Variants of a nanobody against an ESAT-6-like protein

The target is an ESAT-6-like protein from Thermomonosporaceae.

Target sequence: MVLIQAEFAAFREAERDFERALQRLETVLDNLEGDLEQSLAEWDGDARRAYAKARDRWDKSARDLHAELARLHRAIARAHLNFRSSSSTNVRMWSG

Starting nanobody, numbered sequentially along the chain: EVQLVESGGGVVQPGGSLRLSCAASGFTISDYDMYWYRQAAGIERELIASIESDGITDYVDSVKGRFTISRDNSENTMYLQMNSLRAEDTGLYYCASLVIGVKGGLHRYNIYWGQGTLVTVSS

Every structure and binding outcome here is a computed prediction, plausible perhaps, but never measured.

Design 1. Changing Y to W at position 59, in CDR2, is predicted to be neutral relative to the starting nanobody, which serves as the reference until a design improves on it. Both rings only graze target L81, so the larger one apparently finds no extra surface to cover. Elsewhere, a salt bridge between binder E44 and target R12 is lost. The edit is not kept.

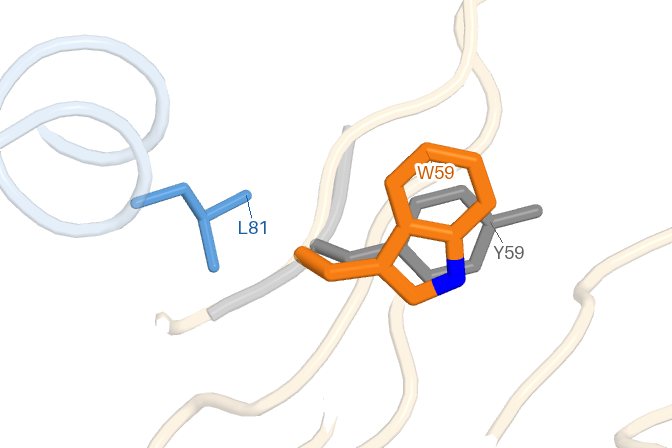
Y to W at position 59 beside target L81, with the old side chain in gray, the new one in orange and the target's residue in blue. The close-ups each come from a single predicted structure, whose polar contacts are dashed; a bond that most other predictions lack is treated as absent in the text.

Design 2. With Y to Q at position 35, in CDR1, computed binding goes down sharply. In the reference, the tyrosine lies against target H73 and A77, a helical turn apart, whereas the variant cannot be placed on the target with confidence. A flexible polar amide is probably a poor substitute for a broad ring on this surface. The binder keeps Y35.

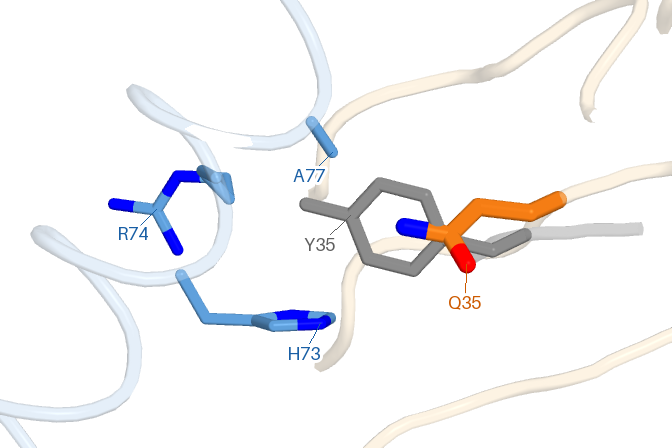
Y to Q at position 35, with target H73, R74 and A77.

Design 3. The edit I to Y at position 100, in CDR3, gives a far poorer predicted binder and is dropped. The isoleucine rests against target R63 and H66. With tyrosine, no reliable binding arrangement emerges, so there are no new contacts to interpret. The long, rigid ring may not fit where a compact branched side chain does.

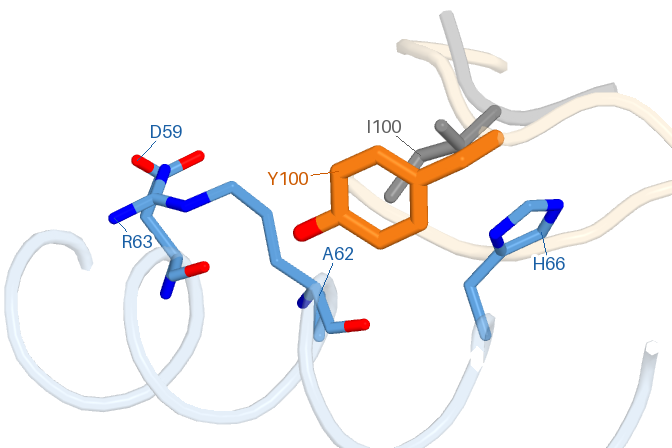
I to Y at position 100, overlaid on the reference pose, with target D59, A62, R63 and H66.

Design 4. For Y to L at position 35, predicted affinity is much lower, and the reference stands. The tyrosine's packing against target H73 and A77 again gives way to an uncertain pose. Since neither polar glutamine nor hydrophobic leucine can stand in for it, the reach and flat shape of the ring probably matter more than hydrophobicity alone.

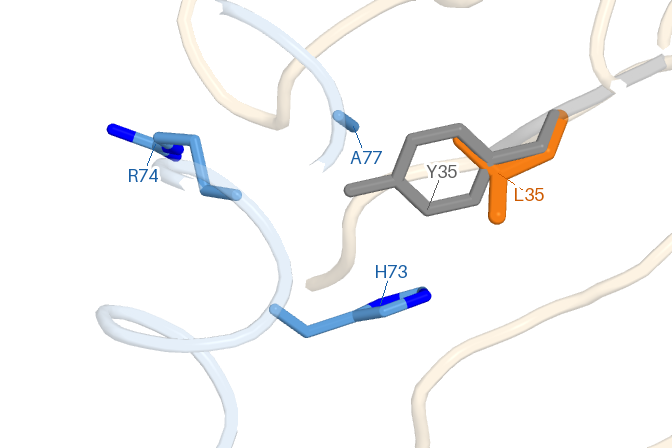
Y to L at position 35, overlaid on the reference pose, with target H73, R74 and A77.

Design 5. Computed binding goes up with G to R at position 101, in CDR3. Glycine has no consistent partner, while arginine forms a salt bridge with target E26. Nearby, binder K103 also pairs with that glutamate, binder R108 hydrogen bonds to its backbone, and binder H107 hydrogen bonds to target R63. Added positive charge likely suits the acidic stripe that target E26, D30 and E33 form along one helix. This design becomes the reference.

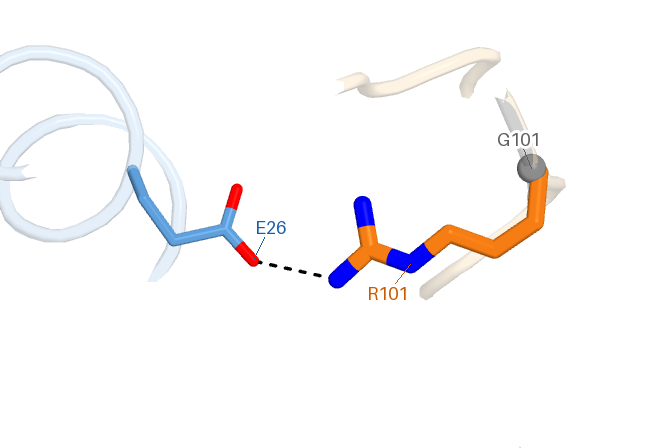
G to R at position 101, with target E26.

Design 6. Changing Y to I at position 109, also in CDR3, makes a far better predicted binder. The tyrosine touches target L22, L25, L65, H66 and L69, and isoleucine retains only L65, H66 and L69. Around it, binder L98 now meets target L22, binder I100 meets target A62, and binder Y37 hydrogen bonds to target E15, while binder H107, R108 and N110 give up some contacts. The smaller aliphatic side chain may let the loop settle more comfortably against this leucine-rich surface, despite touching less of it. The edit joins R101 in the new reference.

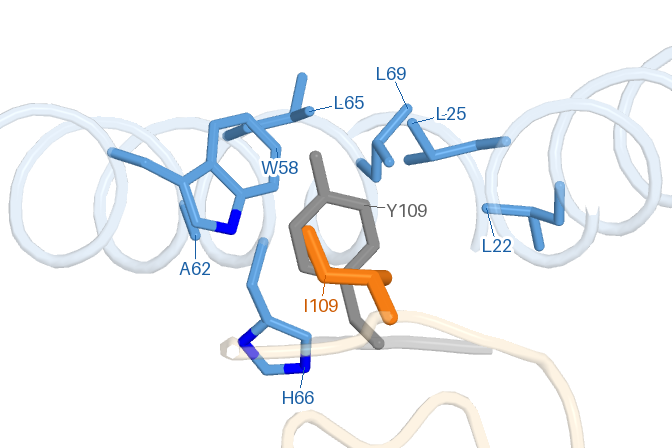
Y to I at position 109, with target residues including L22, L25, L65, H66 and L69.

Design 7. Predicted affinity is about the same after Y to F at position 32, in CDR1. Either ring leans on target H66, which suggests that the hydroxyl contributes little. Binder N110 also gains packing against target L22, with no evident benefit, and the edit is not carried forward.

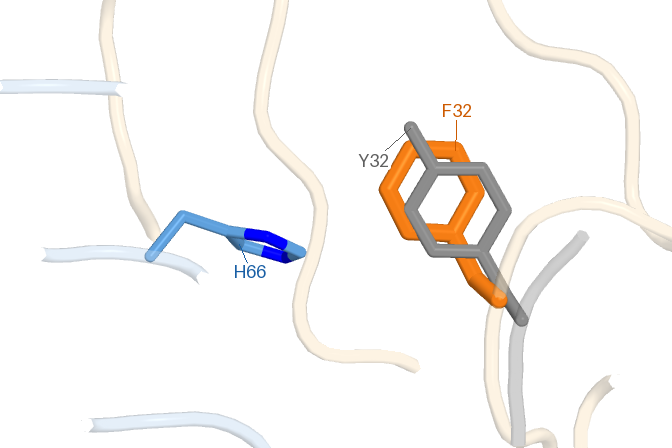
Y to F at position 32, with target H66.

Design 8. The edit R to V at position 108, in CDR3, is predicted to be strongly deleterious. The arginine forms salt bridges with target E26, D30 and E33, lies along E26 and L29, and hydrogen bonds to the backbone of L29. The valine variant has no dependable pose, presumably because a short, uncharged side chain cannot anchor the loop on the acidic stripe. The binder retains R108.

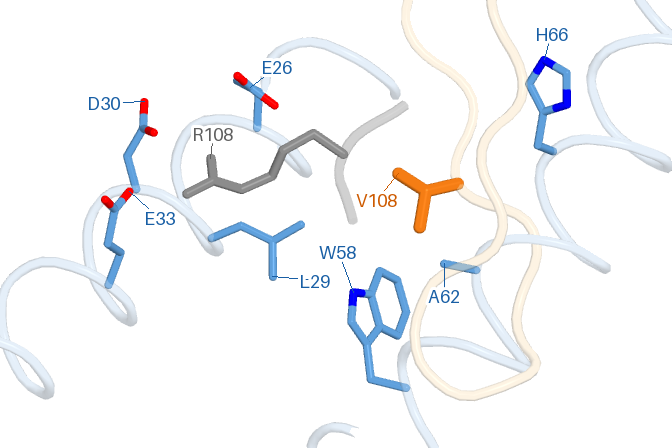
R to V at position 108, overlaid on the reference pose, with target residues including E26, L29, D30 and E33.

Design 9. With N to R at position 110, in CDR3, predicted affinity is higher. Direct contacts do not explain this, since asparagine only brushes target L22, Q23 and E26, and arginine only brushes E26. Longer-range attraction to the acidic stripe may help, as may shifts elsewhere. Binder L106 and H107 gain contacts with target D59, and binder L98 trades target L22 for H73, although binder Y32 and Y37 lose their contacts with target H66 and E15, respectively. This design is the new reference.

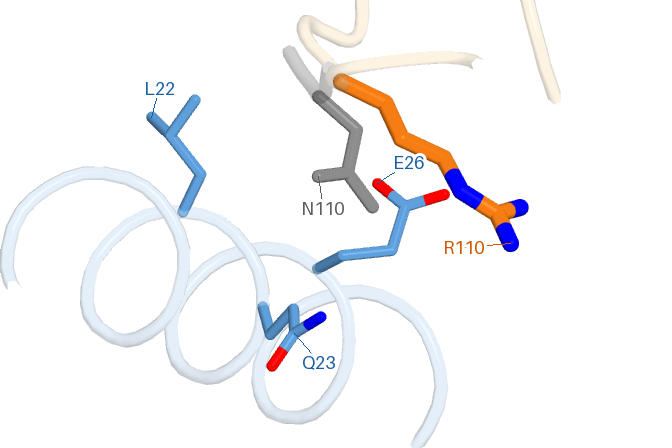
N to R at position 110, with target L22, Q23 and E26.

Design 10. Computed binding goes down with L to G at position 106, in CDR3. Leucine sits against target R55, W58 and D59, whereas glycine merely skims target E33 and R55. Binder R101 and K103 also lose their salt bridges to the acidic stripe, and contacts regained by binder Y32 and L98 do not appear to compensate. Removing the leucine probably both costs packing and loosens the loop. The reference is unchanged.

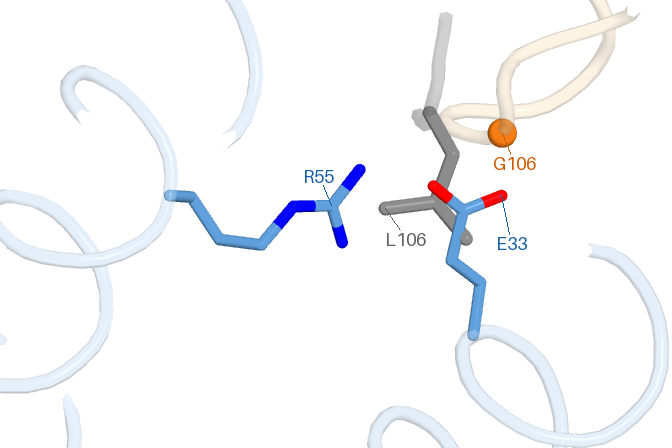
L to G at position 106, with the reference binder overlaid on the new pose beside target E33 and R55.

Design 11. Changing E to G at position 52, in CDR2, yields a poorer predicted binder, which is set aside. The glutamate forms salt bridges with target R74 and R78, while glycine hardly reaches R74. Binder D54 and D33 pick up contacts with that arginine, but binder S53 loses its hydrogen bond to it, and binder I111 loses packing against target F18 and L22. This basic patch seems to favor a carboxylate placed where it can reach both arginines.

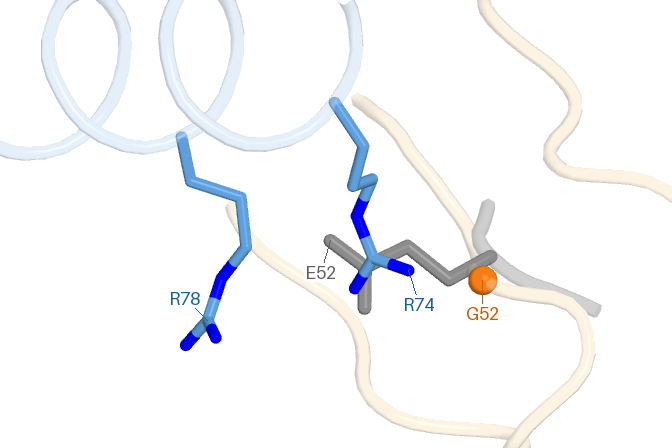
E to G at position 52, with target R74 and R78.

Design 12. The edit T to D at position 57, in CDR2, leaves computed binding essentially level and is not kept. Neither residue makes lasting contact with the target, and the loss of packing between binder L98 and target F18 has no apparent cost. Negative charge in this loop probably helps only where it has a partner.

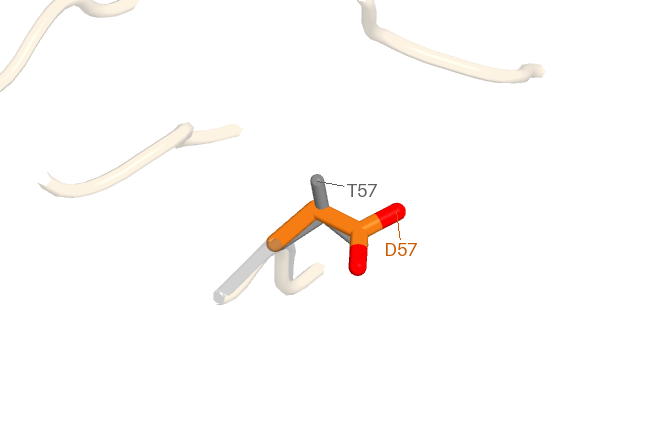
T to D at position 57, with no target residue near enough to be drawn.

Design 13. Predicted affinity is lower with R to L at position 101. The salt bridge to target E26 disappears, and leucine finds no regular contact in its place. Hydrogen bonds from binder D58 to target N82 and from binder W113 to target E19 are lost too. Arginine outranks both glycine and leucine here, which points to charge and reach rather than mere bulk. It stays in the reference.

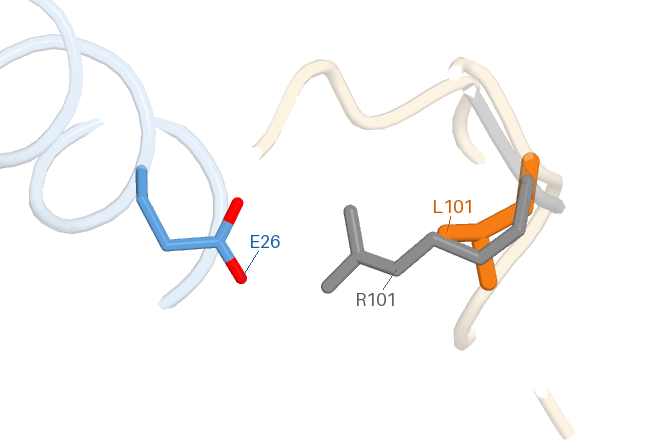
R to L at position 101, with target E26.

Design 14. With R to W at position 108, computed binding goes down steeply. Tryptophan covers the same target residues as arginine, E26, L29, D30 and E33, but cannot form salt bridges, and binder R101 and K103 lose theirs to target E26 as well. Taken with the valine variant, this suggests that the position needs positive charge, and that filling the space is not enough. The edit is discarded.

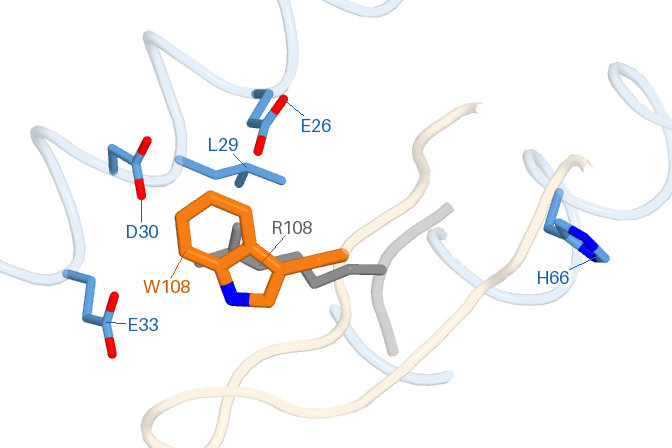
R to W at position 108, with target E26, L29, D30, E33 and H66.

Design 15. Changing D to Q at position 58, in CDR2, is predicted to be neutral. Glutamine reproduces the aspartate's packing against target L81 and its hydrogen bond to target N82, so the negative charge appears dispensable. The reference keeps its aspartate.

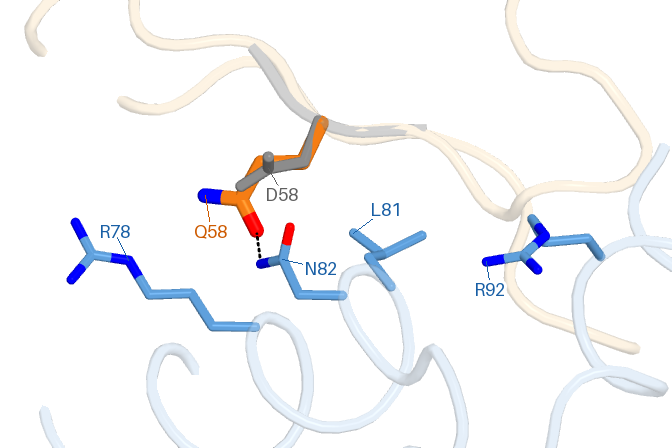
D to Q at position 58, with target R78, L81, N82 and R92.

Design 16. For D to L at position 58, predicted affinity is little changed, and the edit is not adopted. Leucine gives up the hydrogen bond to target N82, stays against target L81 and adds packing against target R78. Either the new packing offsets the lost bond, or neither counts for much.

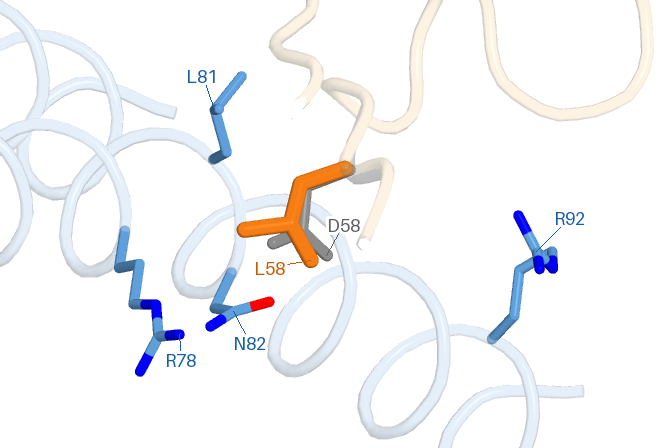
D to L at position 58, with target R78, L81, N82 and R92.

The best overall is design 9, which combines G to R at position 101, Y to I at position 109 and N to R at position 110. It is a far better predicted binder than the start, and its interface is modelled with confidence.

Final sequence: EVQLVESGGGVVQPGGSLRLSCAASGFTISDYDMYWYRQAAGIERELIASIESDGITDYVDSVKGRFTISRDNSENTMYLQMNSLRAEDTGLYYCASLVIRVKGGLHRIRIYWGQGTLVTVSS

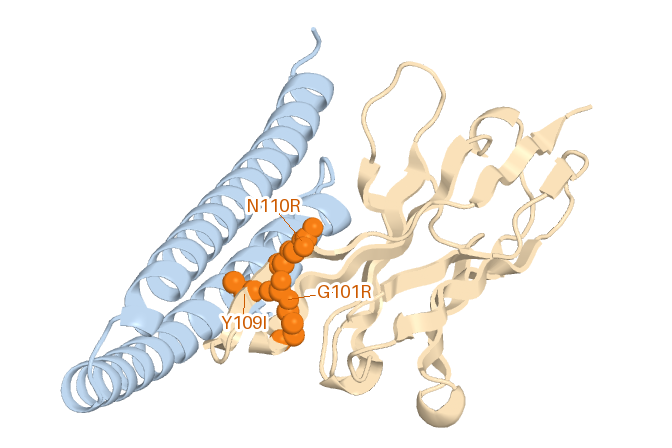
The whole final complex, with the target in pale blue, the binder in pale orange and the side chains that differ from the start as orange spheres.

Against this target, the predictions favor a positively charged CDR3 facing target E26, D30 and E33. Binder R108 is central, R101 adds a salt bridge, and R110 helps for less clear reasons. At target R74 and R78 the charge preference reverses, favoring an acidic side chain at binder position 52. For packing, the predictions favor tyrosine at binder position 35, compact isoleucines at 100 and 109 near target H66, and leucine at 106 against target R55 and W58. Binder positions 32, 57, 58 and 59 tolerate the edits tried but gain nothing from them. The choices predicted to weaken binding, and so to avoid, are uncharged residues at binder positions 101 and 108, tyrosine at 100 or 109, loss of the ring at 35, and glycine at 52 or 106.